Reading a nanobody interface, swap by swap

The target is a stress-response A/B barrel domain-containing protein, with this sequence: MVEHVVLFKWKDDASAEAIEEVGRSIIALKDKVPGIIDLAYGEDFTKTRSQGFTHTLVVRMANKETVAFYDSHPEHVKVVTQIRLILDKILAMDIETPRHLPN

The binder is a 125-residue nanobody, which starts as: QVQLQESGGGLVQAGGSLRLSCTTSGFLRLLSVISWFRQAPGEEREFVGAISVLGLFTDYADSVEGRFTISRDNAKNTFYLQMNSLKTEDTAVYYCARSRDLLFDLSDPDNYDVWGQGTQVTVSS

Computed backbone of the complex, before any changes:
């Protein structure tokens, strides 16, 4: 099991409408890219340890091969191109977790 | 592994036009960007412009915007730099380069991992 975690900081001059539109495109990936088990996207609500990042994406996928397929999928590349237009900073990590880790 | 080769350089009069080609070999990931840089003697490499492999965006340096156009062929293995309204200050060696990710700062040469050998463009007055 793989968790693909992405943190976004948007440009200071990005409009709320542009940020929301990109968020809709990110969320729509769940239905456009085969192999996504689950996808969560949202705005940070605690804000005290975020280091300037405001939004988070978590994508759950079965294995590392699925992550490579996701990364190069044309629908994903379209959304990354939209992200580029308003993005200031990005931080991304991929972690592998056992399927059977309770709690 | 990806290899890049430029062609189409030469001598041209100011106000003229020239088209450079960048032929790619090997596999290009869809997140890749093909960019053009130029370097005059004694200067650093200067970003000219970029195109994403899918053609979903282009970007240009302010100094060439409106005069230069980047495009690609249907097979996505040749990328073009169309240079119009050429000026003597456009004289340089032109390089094509590949960035692995379209989210990288495309103006920074350090974000490119594959470079062509360069082709000379000379604009005479």
């Amino acid at each position: 099991m793989v968790e693909h975690v992405v943190l976004f900081k948007w440009k200071d001059d990005a409009s709320a409408e542009a940020i929301e539109e990109v968020g809709r495109s990110i969320i729509a990936l769940k239905d456009k890219v085969p192999g996504i088990i689950d996808l969560a996207y949202g705005e940070d609500f605690t804000k005290t340890r975020s280091q300037g990042f405001t939004h988070t994406l978590v994508v759950r996928m079965a294995n590392k091969e699925t992550v490579a397929f996701y990364d190069s999928h044309p629908e994903h590349v379209k959304v990354v191109t939209q992200i580029r237009l308003i993005l200031d900073k990005i931080l991304a990590m991929d972690i592998e977790t056992p399927r059977h880790l309770p709690n | 592994q990806v290899q890049l080769q430029e062609s189409g350089g030469g001598l041209v009069q100011a106000g003229g036009s020239l088209r450079l080609s960048c032929t790619t070999s090997g596999f290009l990931r869809l997140l890749s960007v093909i960019s053009w840089f130029r370097q005059a003697p004694g200067e650093e490499r200067e970003f000219v412009g970029a195109i994403s492999v899918l053609g979903l965006f282009t970007d240009y340096a302010d100094s060439v915007e409106g005069r230069f156009t980047i495009s690609r062929d249907n097979a996505k293995n040749t990328f073009y730099l169309q240079m119009n309204s050429l000026k003597t200050e456009d004289t340089a060696v032109y390089y094509c380069a590949r960035s692995r990710d379209l989210l990288f700062d495309l103006s920074d040469p350090d974000n490119y991992d594959v470079w062509g050998q360069g082709t000379q463009v000379t604009v005479s007055s």

The site is a mostly helical stretch of the target from D71 to R84, joined by L87 in a loop and I90 in a strand. The nanobody's three binding loops share it, with CDR1 toward the D71 end, CDR2 along the middle and CDR3 toward R84 and L87. Numbering runs sequentially along each chain and follows no antibody scheme.

Every structure and binding outcome here is computed, not measured. Each mutant is compared with the baseline, the best design so far.

We begin with F57D in CDR2, where the phenylalanine rests against target T81 and R84. What would you expect this swap to do to binding, if anything?

Result: It is predicted to weaken binding greatly, and F57 stays. The mutant has no reliable bound structure. Aspartate might seem a natural partner for arginine, but it probably cannot replace the broad surface that a ring lays against that side chain.

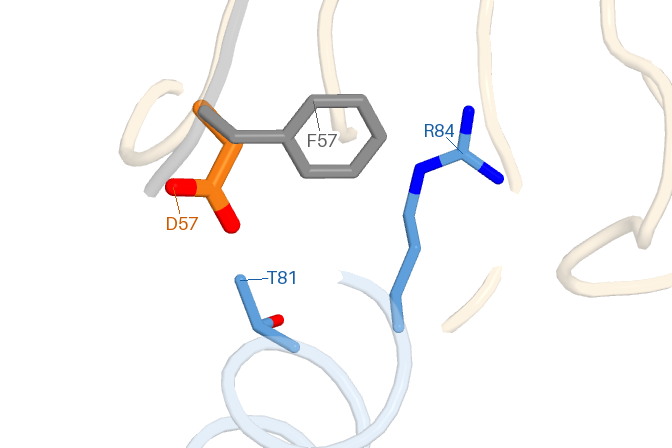
F57D beside target T81 and R84, with the old side chain gray, the new one orange and target residues blue. Dashes in these pictures mark polar contacts in a single prediction; the text goes by what most predictions agree on, which may be fewer bonds.

Next door, binder L56 lies against target K78, and L56I moves the branch in its side chain. Is this mutant a stronger binder?

Result: No, it is predicted to be far weaker, and the baseline stands. It cannot be placed on the target with confidence. Since the two residues match in size and greasiness, shape is the likely cause.

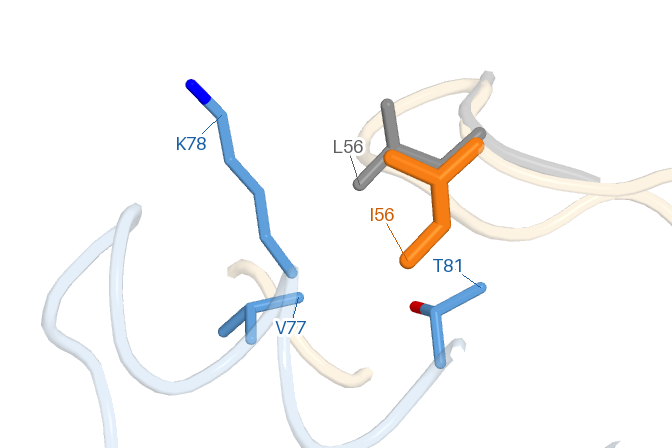
L56I with target V77, K78 and T81.

In CDR1, L30 touches target P74, and L30G removes its side chain altogether. What is that likely to do to binding?

Result: Likely enhance it, and L30G enters the baseline. G30 makes a backbone hydrogen bond to target S72. Elsewhere, binder L31 loses its contact with target D71, and binder F104 and L106 lose their hydrogen bond and packing, respectively, with target R84. Glycine's small size and flexibility may let the loop settle against the helix well enough to outweigh those losses.

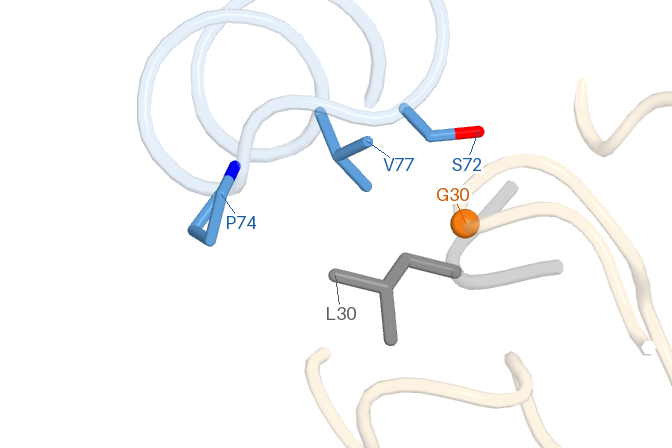
L30G with target S72, P74 and V77.

L54 in CDR2 leans on target V77, and L54T makes it shorter and more polar. What consequence do you predict for target engagement?

Result: Probably weaker engagement, so L54 stays. T54 still reaches V77, but binder L56 loses target K78. New contacts form from binder L31, L103 and F104 to target H76, I83 and R84, respectively, without rescuing the mutant. Leucine may simply cover the nonpolar valine better.

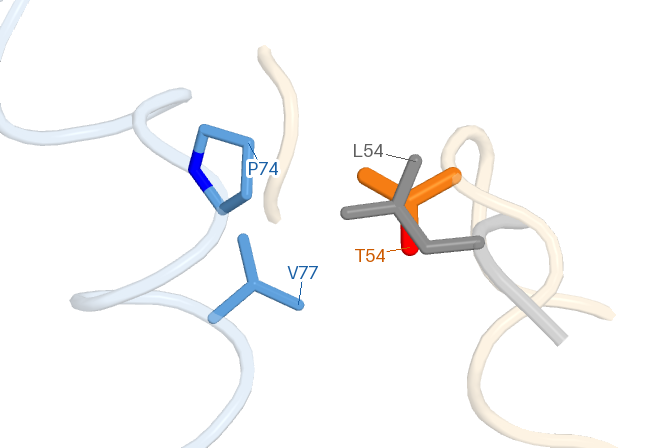
L54T with target P74 and V77.

R29 in CDR1 forms a salt bridge with target D71, and R29G takes away both charge and side chain. Is this a mutant you would regret ordering?

Result: No, predicted binding improves, and R29G joins L30G in the baseline. G29 only grazes target S72, but binder L31 regains target D71 and adds H76. A plausible reading is that seating L31 well is worth more than a salt bridge that must compete with water.

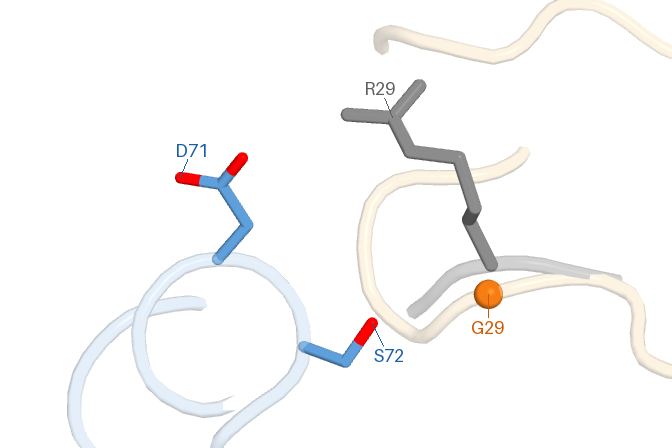
R29G with target D71 and S72.

Over in CDR3, L103 nestles among target V80, R84 and L87. In which direction does L103F shift affinity?

Result: Downward; predicted affinity drops steeply, and L103 stays. No dependable pose emerges. Phenylalanine is also hydrophobic, so the likely trouble is fitting a larger, rigid ring into a space that suits leucine.

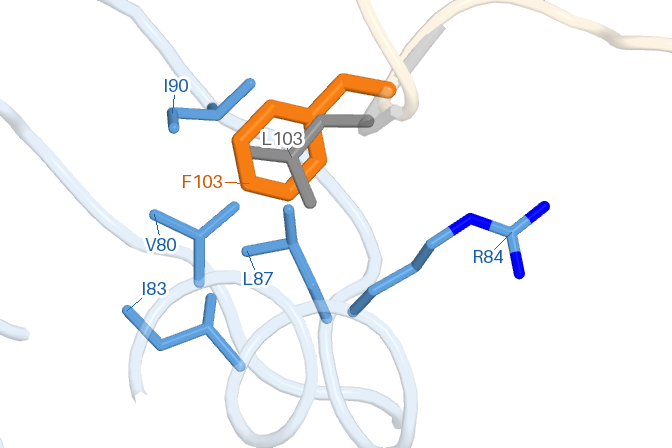
L103F with target V80, I83, R84, L87 and I90.

Its neighbor L102 contacts target V80 and R84 and makes a backbone hydrogen bond to R84. What would you expect L102D to do to the strength of binding?

Result: Probably weaken it severely, so the baseline is unchanged. The mutant's position on the target is uncertain. Putting a charge against V80 would be costly, and the nearby arginine apparently does not repay that cost.

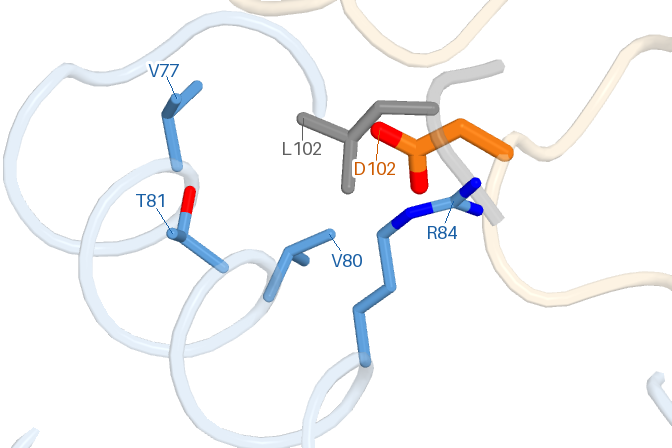
L102D with target V77, V80, T81 and R84.

L56I comes up again, now in the baseline with both glycines, where L56 spans target V77, K78 and T81. Is the mutant a stronger binder in this setting?

Result: No, modelled binding is again far weaker, and leucine stays. This time there is a pose, and I56 touches the same target residues, so the contacts do not explain the loss. Branching close to the backbone may strain the loop or spoil the finer fit.

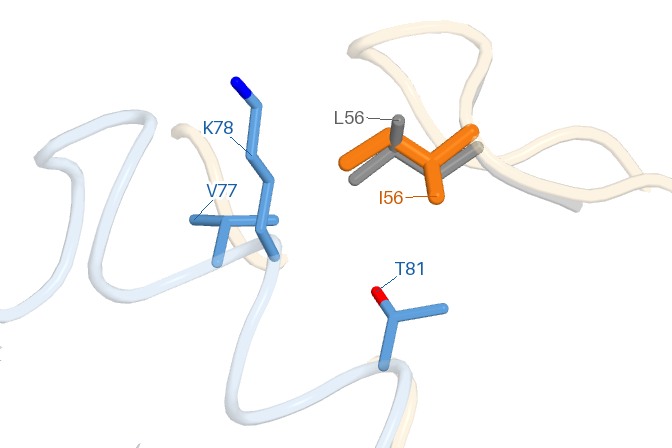
L56I beside target V77, K78 and T81.

Now take G30L/L56I/L102F, a swap in each loop. G30 hydrogen-bonds to target S72, L56 covers target V77, K78 and T81, and L102 meets target V80 and R84. What is the combination likely to do to binding?

Result: Likely diminish it greatly, and none of it is kept. No trustworthy complex appears. Earlier comparisons count against both L30 and I56, so we cannot tell what F102 contributes.

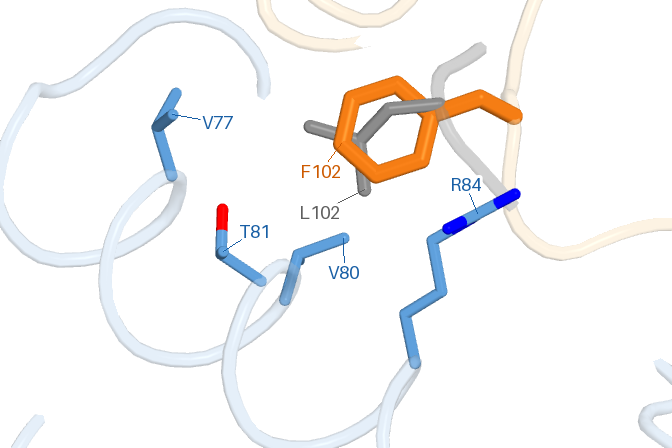
The L102F swap with target V77, V80, T81 and R84.

L106 in CDR3 only brushes target R84 in the baseline, and L106Q gives it a polar amide. What follows for target engagement?

Result: Probably much weaker engagement, so L106 stays. Q106 brushes R84 just as lightly, leaving the loss unexplained by contacts. Perhaps this leucine supports the shape of CDR3 from within the nanobody.

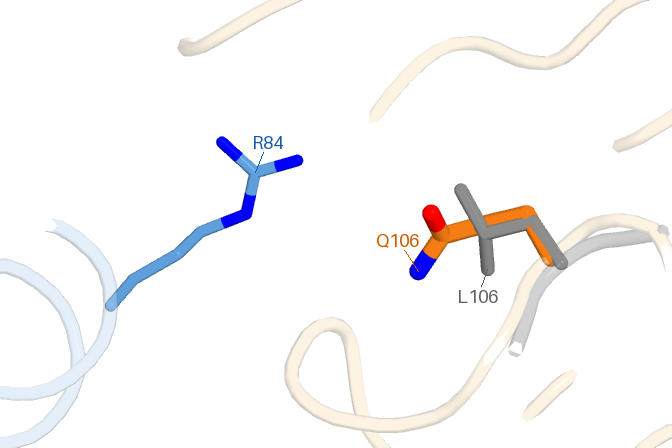
L106Q with target R84.

L31 in CDR1 sits against target D71, H76, V77 and V80. L31N offers a polar side chain of similar size. Would you regret ordering it?

Result: Probably; computed binding gets worse, and the baseline holds. N31 touches D71 and hydrogen-bonds to it but gives up H76, V77 and V80. The new bond seems a poor trade for covering those valines.

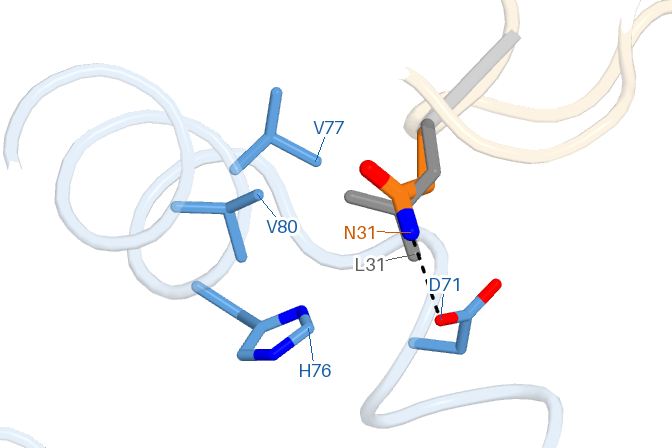
L31N with target D71, H76, V77 and V80.

Consider L56F/L102V/L106D. It puts a ring where L56 meets target V77, K78 and T81, shortens L102 beside target V80 and R84, and adds a charge where L106 skims R84. Which way does affinity move?

Result: Downward; affinity likely falls a long way, and all three leucines stay. Without a credible pose, no single swap can be blamed, although L106D echoes the polar swap that fared badly at that position.

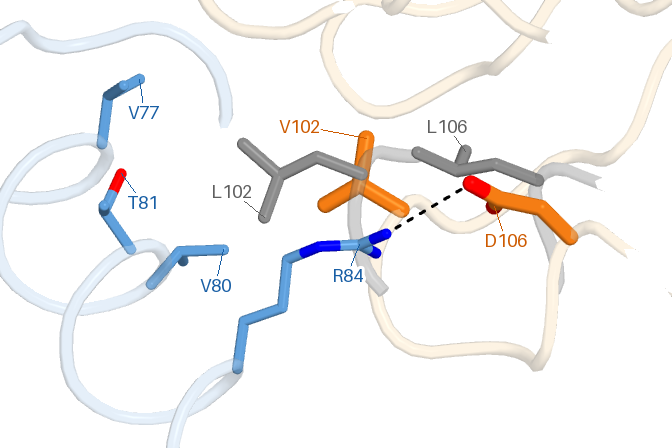
L102V and L106D with target V77, V80, T81 and R84.

In G30L/V53R/L56I, the unfamiliar position is V53 in CDR2, which has no consistent target contact. G30 bonds to target S72, and L56 lies across target V77, K78 and T81. What would you expect these swaps to do to binding?

Result: Probably weaken it sharply, and the baseline stays put. The bound arrangement is unresolved. The swaps at 30 and 56 could account for the loss, so we learn little about arginine at 53.

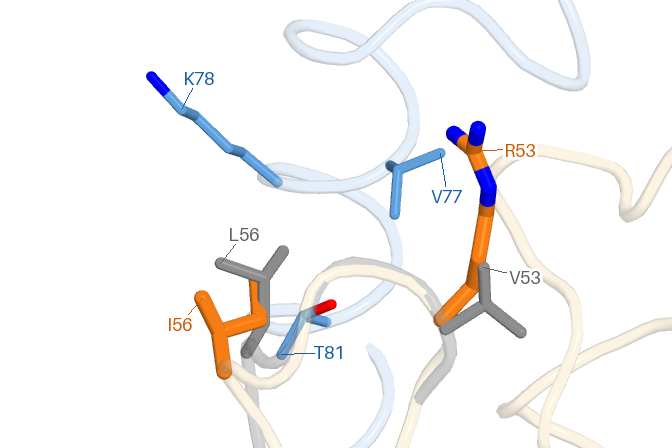
L56I and V53R with target V77, K78 and T81.

G30Y/F57A/L103F adds two rings and removes one. In the baseline, G30 bonds to target S72, F57 rests on target R84, and L103 contacts target V80, R84 and L87. Is this mutant a stronger binder?

Result: No, it is expected to bind far more weakly and is set aside. It finds no convincing position on the target. L103F was very damaging alone, and the effects of the other two swaps cannot be separated from it.

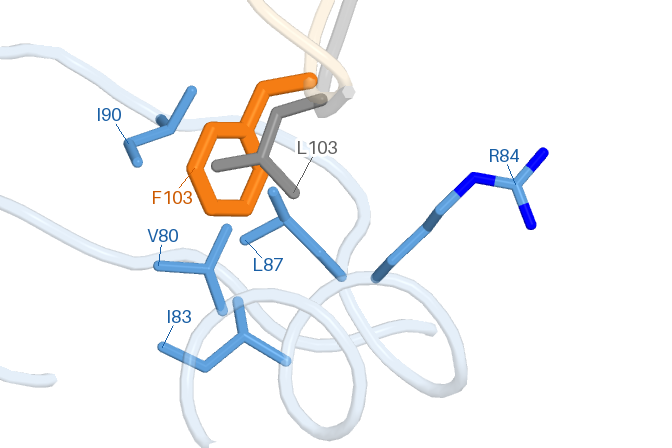
The L103F swap with target V80, I83, R84, L87 and I90.

G30V, on its own, adds a small branched side chain where the binder's backbone hydrogen-bonds to target S72. What is it likely to do to binding?

Result: Likely diminish it a great deal, so G30 stays. V30 touches S72 without the hydrogen bond. Binder L31 loses target D71 and H76, and binder L54 loses target V77, which suggests that added bulk here pushes other residues out of place.

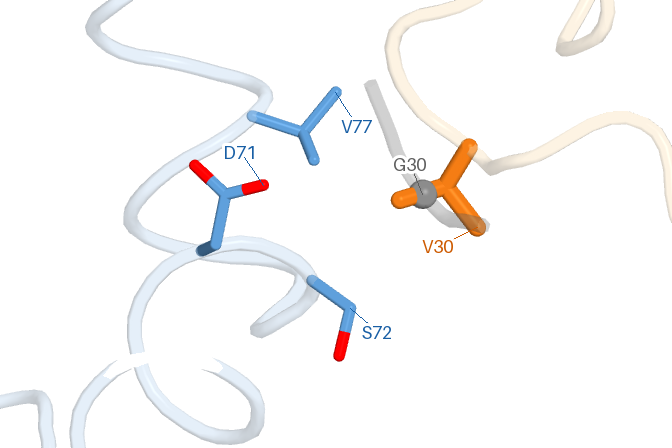
G30V with target D71, S72 and V77.

L102W puts the largest side chain where leucine contacts target V80 and R84 and bonds to R84 through the backbone. What consequence do you predict for engagement?

Result: Probably far weaker engagement, and L102 is retained. There is no reliable pose to inspect. Together with L102D, this suggests that the position needs both nonpolar character and moderate size.

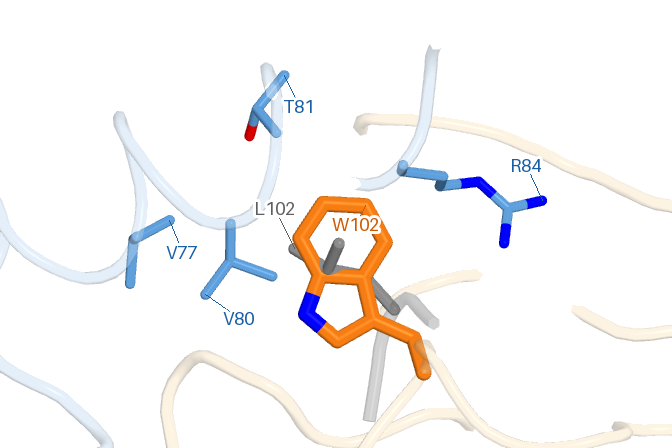
L102W with target V77, V80, T81 and R84.

L56S leaves a small hydroxyl-bearing side chain where leucine covers target V77, K78 and T81. Is it an order you would regret?

Result: Probably; predicted binding worsens, though less than with isoleucine, and L56 stays. S56 touches T81 and hydrogen-bonds to it but no longer reaches V77 or K78. Serine may sacrifice packing while avoiding the awkward fit of an early branch.

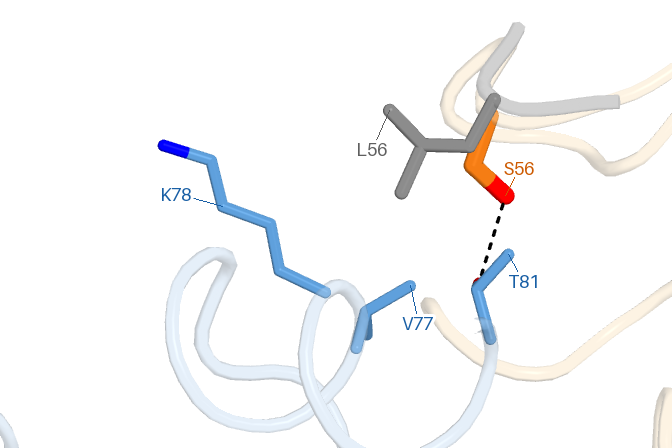
L56S with target V77, K78 and T81.

G30F brings a flat aromatic ring to the position whose backbone bonds to target S72. In which direction does it shift affinity?

Result: Downward; modelled affinity drops markedly, and glycine remains. F30 lies against S72 but lacks the hydrogen bond. Binder L31 loses target H76, while binder L106 gains packing against target R84. As with valine, a side chain seems to block the backbone's close approach.

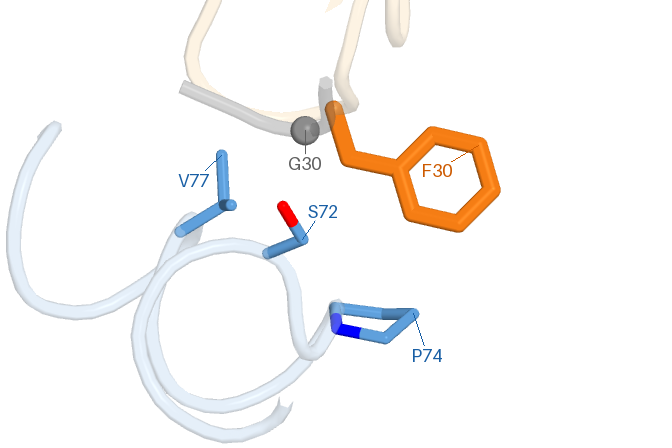
G30F with target S72, P74 and V77.

F27L/L31M/D59E alters CDR1 and CDR2. F27 makes glancing contact with target S72, L31 sits against target D71, H76, V77 and V80, and D59 forms a salt bridge with target R84. What would you expect these swaps to do to binding, if anything?

Result: Probably strengthen it, and all three enter the baseline. L27 has no lasting target contact, M31 keeps D71, V77 and V80 but not H76, and E59 preserves the salt bridge. Flexible methionine may fit the valines better, or the longer glutamate may reach R84 more comfortably, but no mutant isolates any of the three.

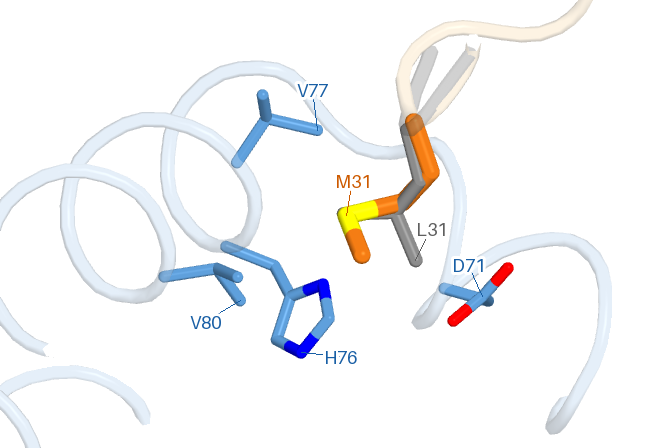
The L31M swap with target D71, H76, V77 and V80.

The best design of the series is therefore F27L/R29G/L30G/L31M/D59E. It is predicted to bind far better than the start, and its interface is modelled with confidence. Its sequence is: QVQLQESGGGLVQAGGSLRLSCTTSGLLGGMSVISWFRQAPGEEREFVGAISVLGLFTEYADSVEGRFTISRDNAKNTFYLQMNSLKTEDTAVYYCARSRDLLFDLSDPDNYDVWGQGTQVTVSS

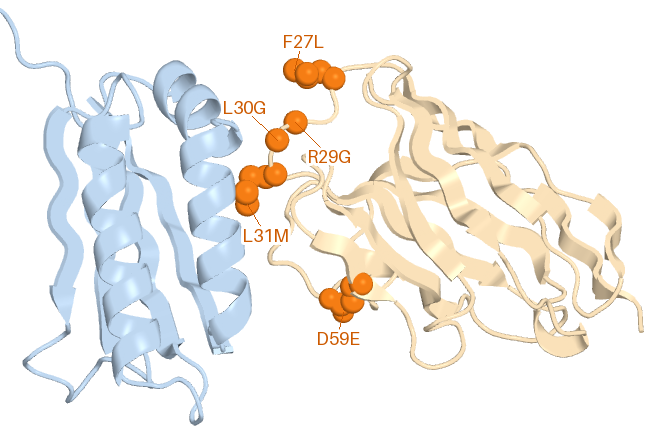
The whole final complex, target pale blue and binder pale orange, with side chains that differ from the start as orange spheres.

So what does this target want from a binder? The predictions favor medium-sized nonpolar side chains over the helical surface around target V77 and V80. Methionine or leucine at binder position 31 covers both valines. L54 meets target P74 and V77, L56 spans target V77, K78 and T81, and L102 and L103 close over target V80, with L103 extending to target L87. Target R84 is the other focus, held by packing from binder F57 and L103, a backbone hydrogen bond from L102 and a salt bridge from an acidic residue at 59. The predictions also favor glycine at binder positions 29 and 30, and leucine at 106 despite its slight contact.

They disfavor a side chain at 30, isoleucine at 56, large rings at 102 or 103, and polar replacements at 31, 54, 56 or 106, even where a new hydrogen bond forms. Aspartate at 57 or 102 is also best avoided, however inviting the target's nearby arginine looks.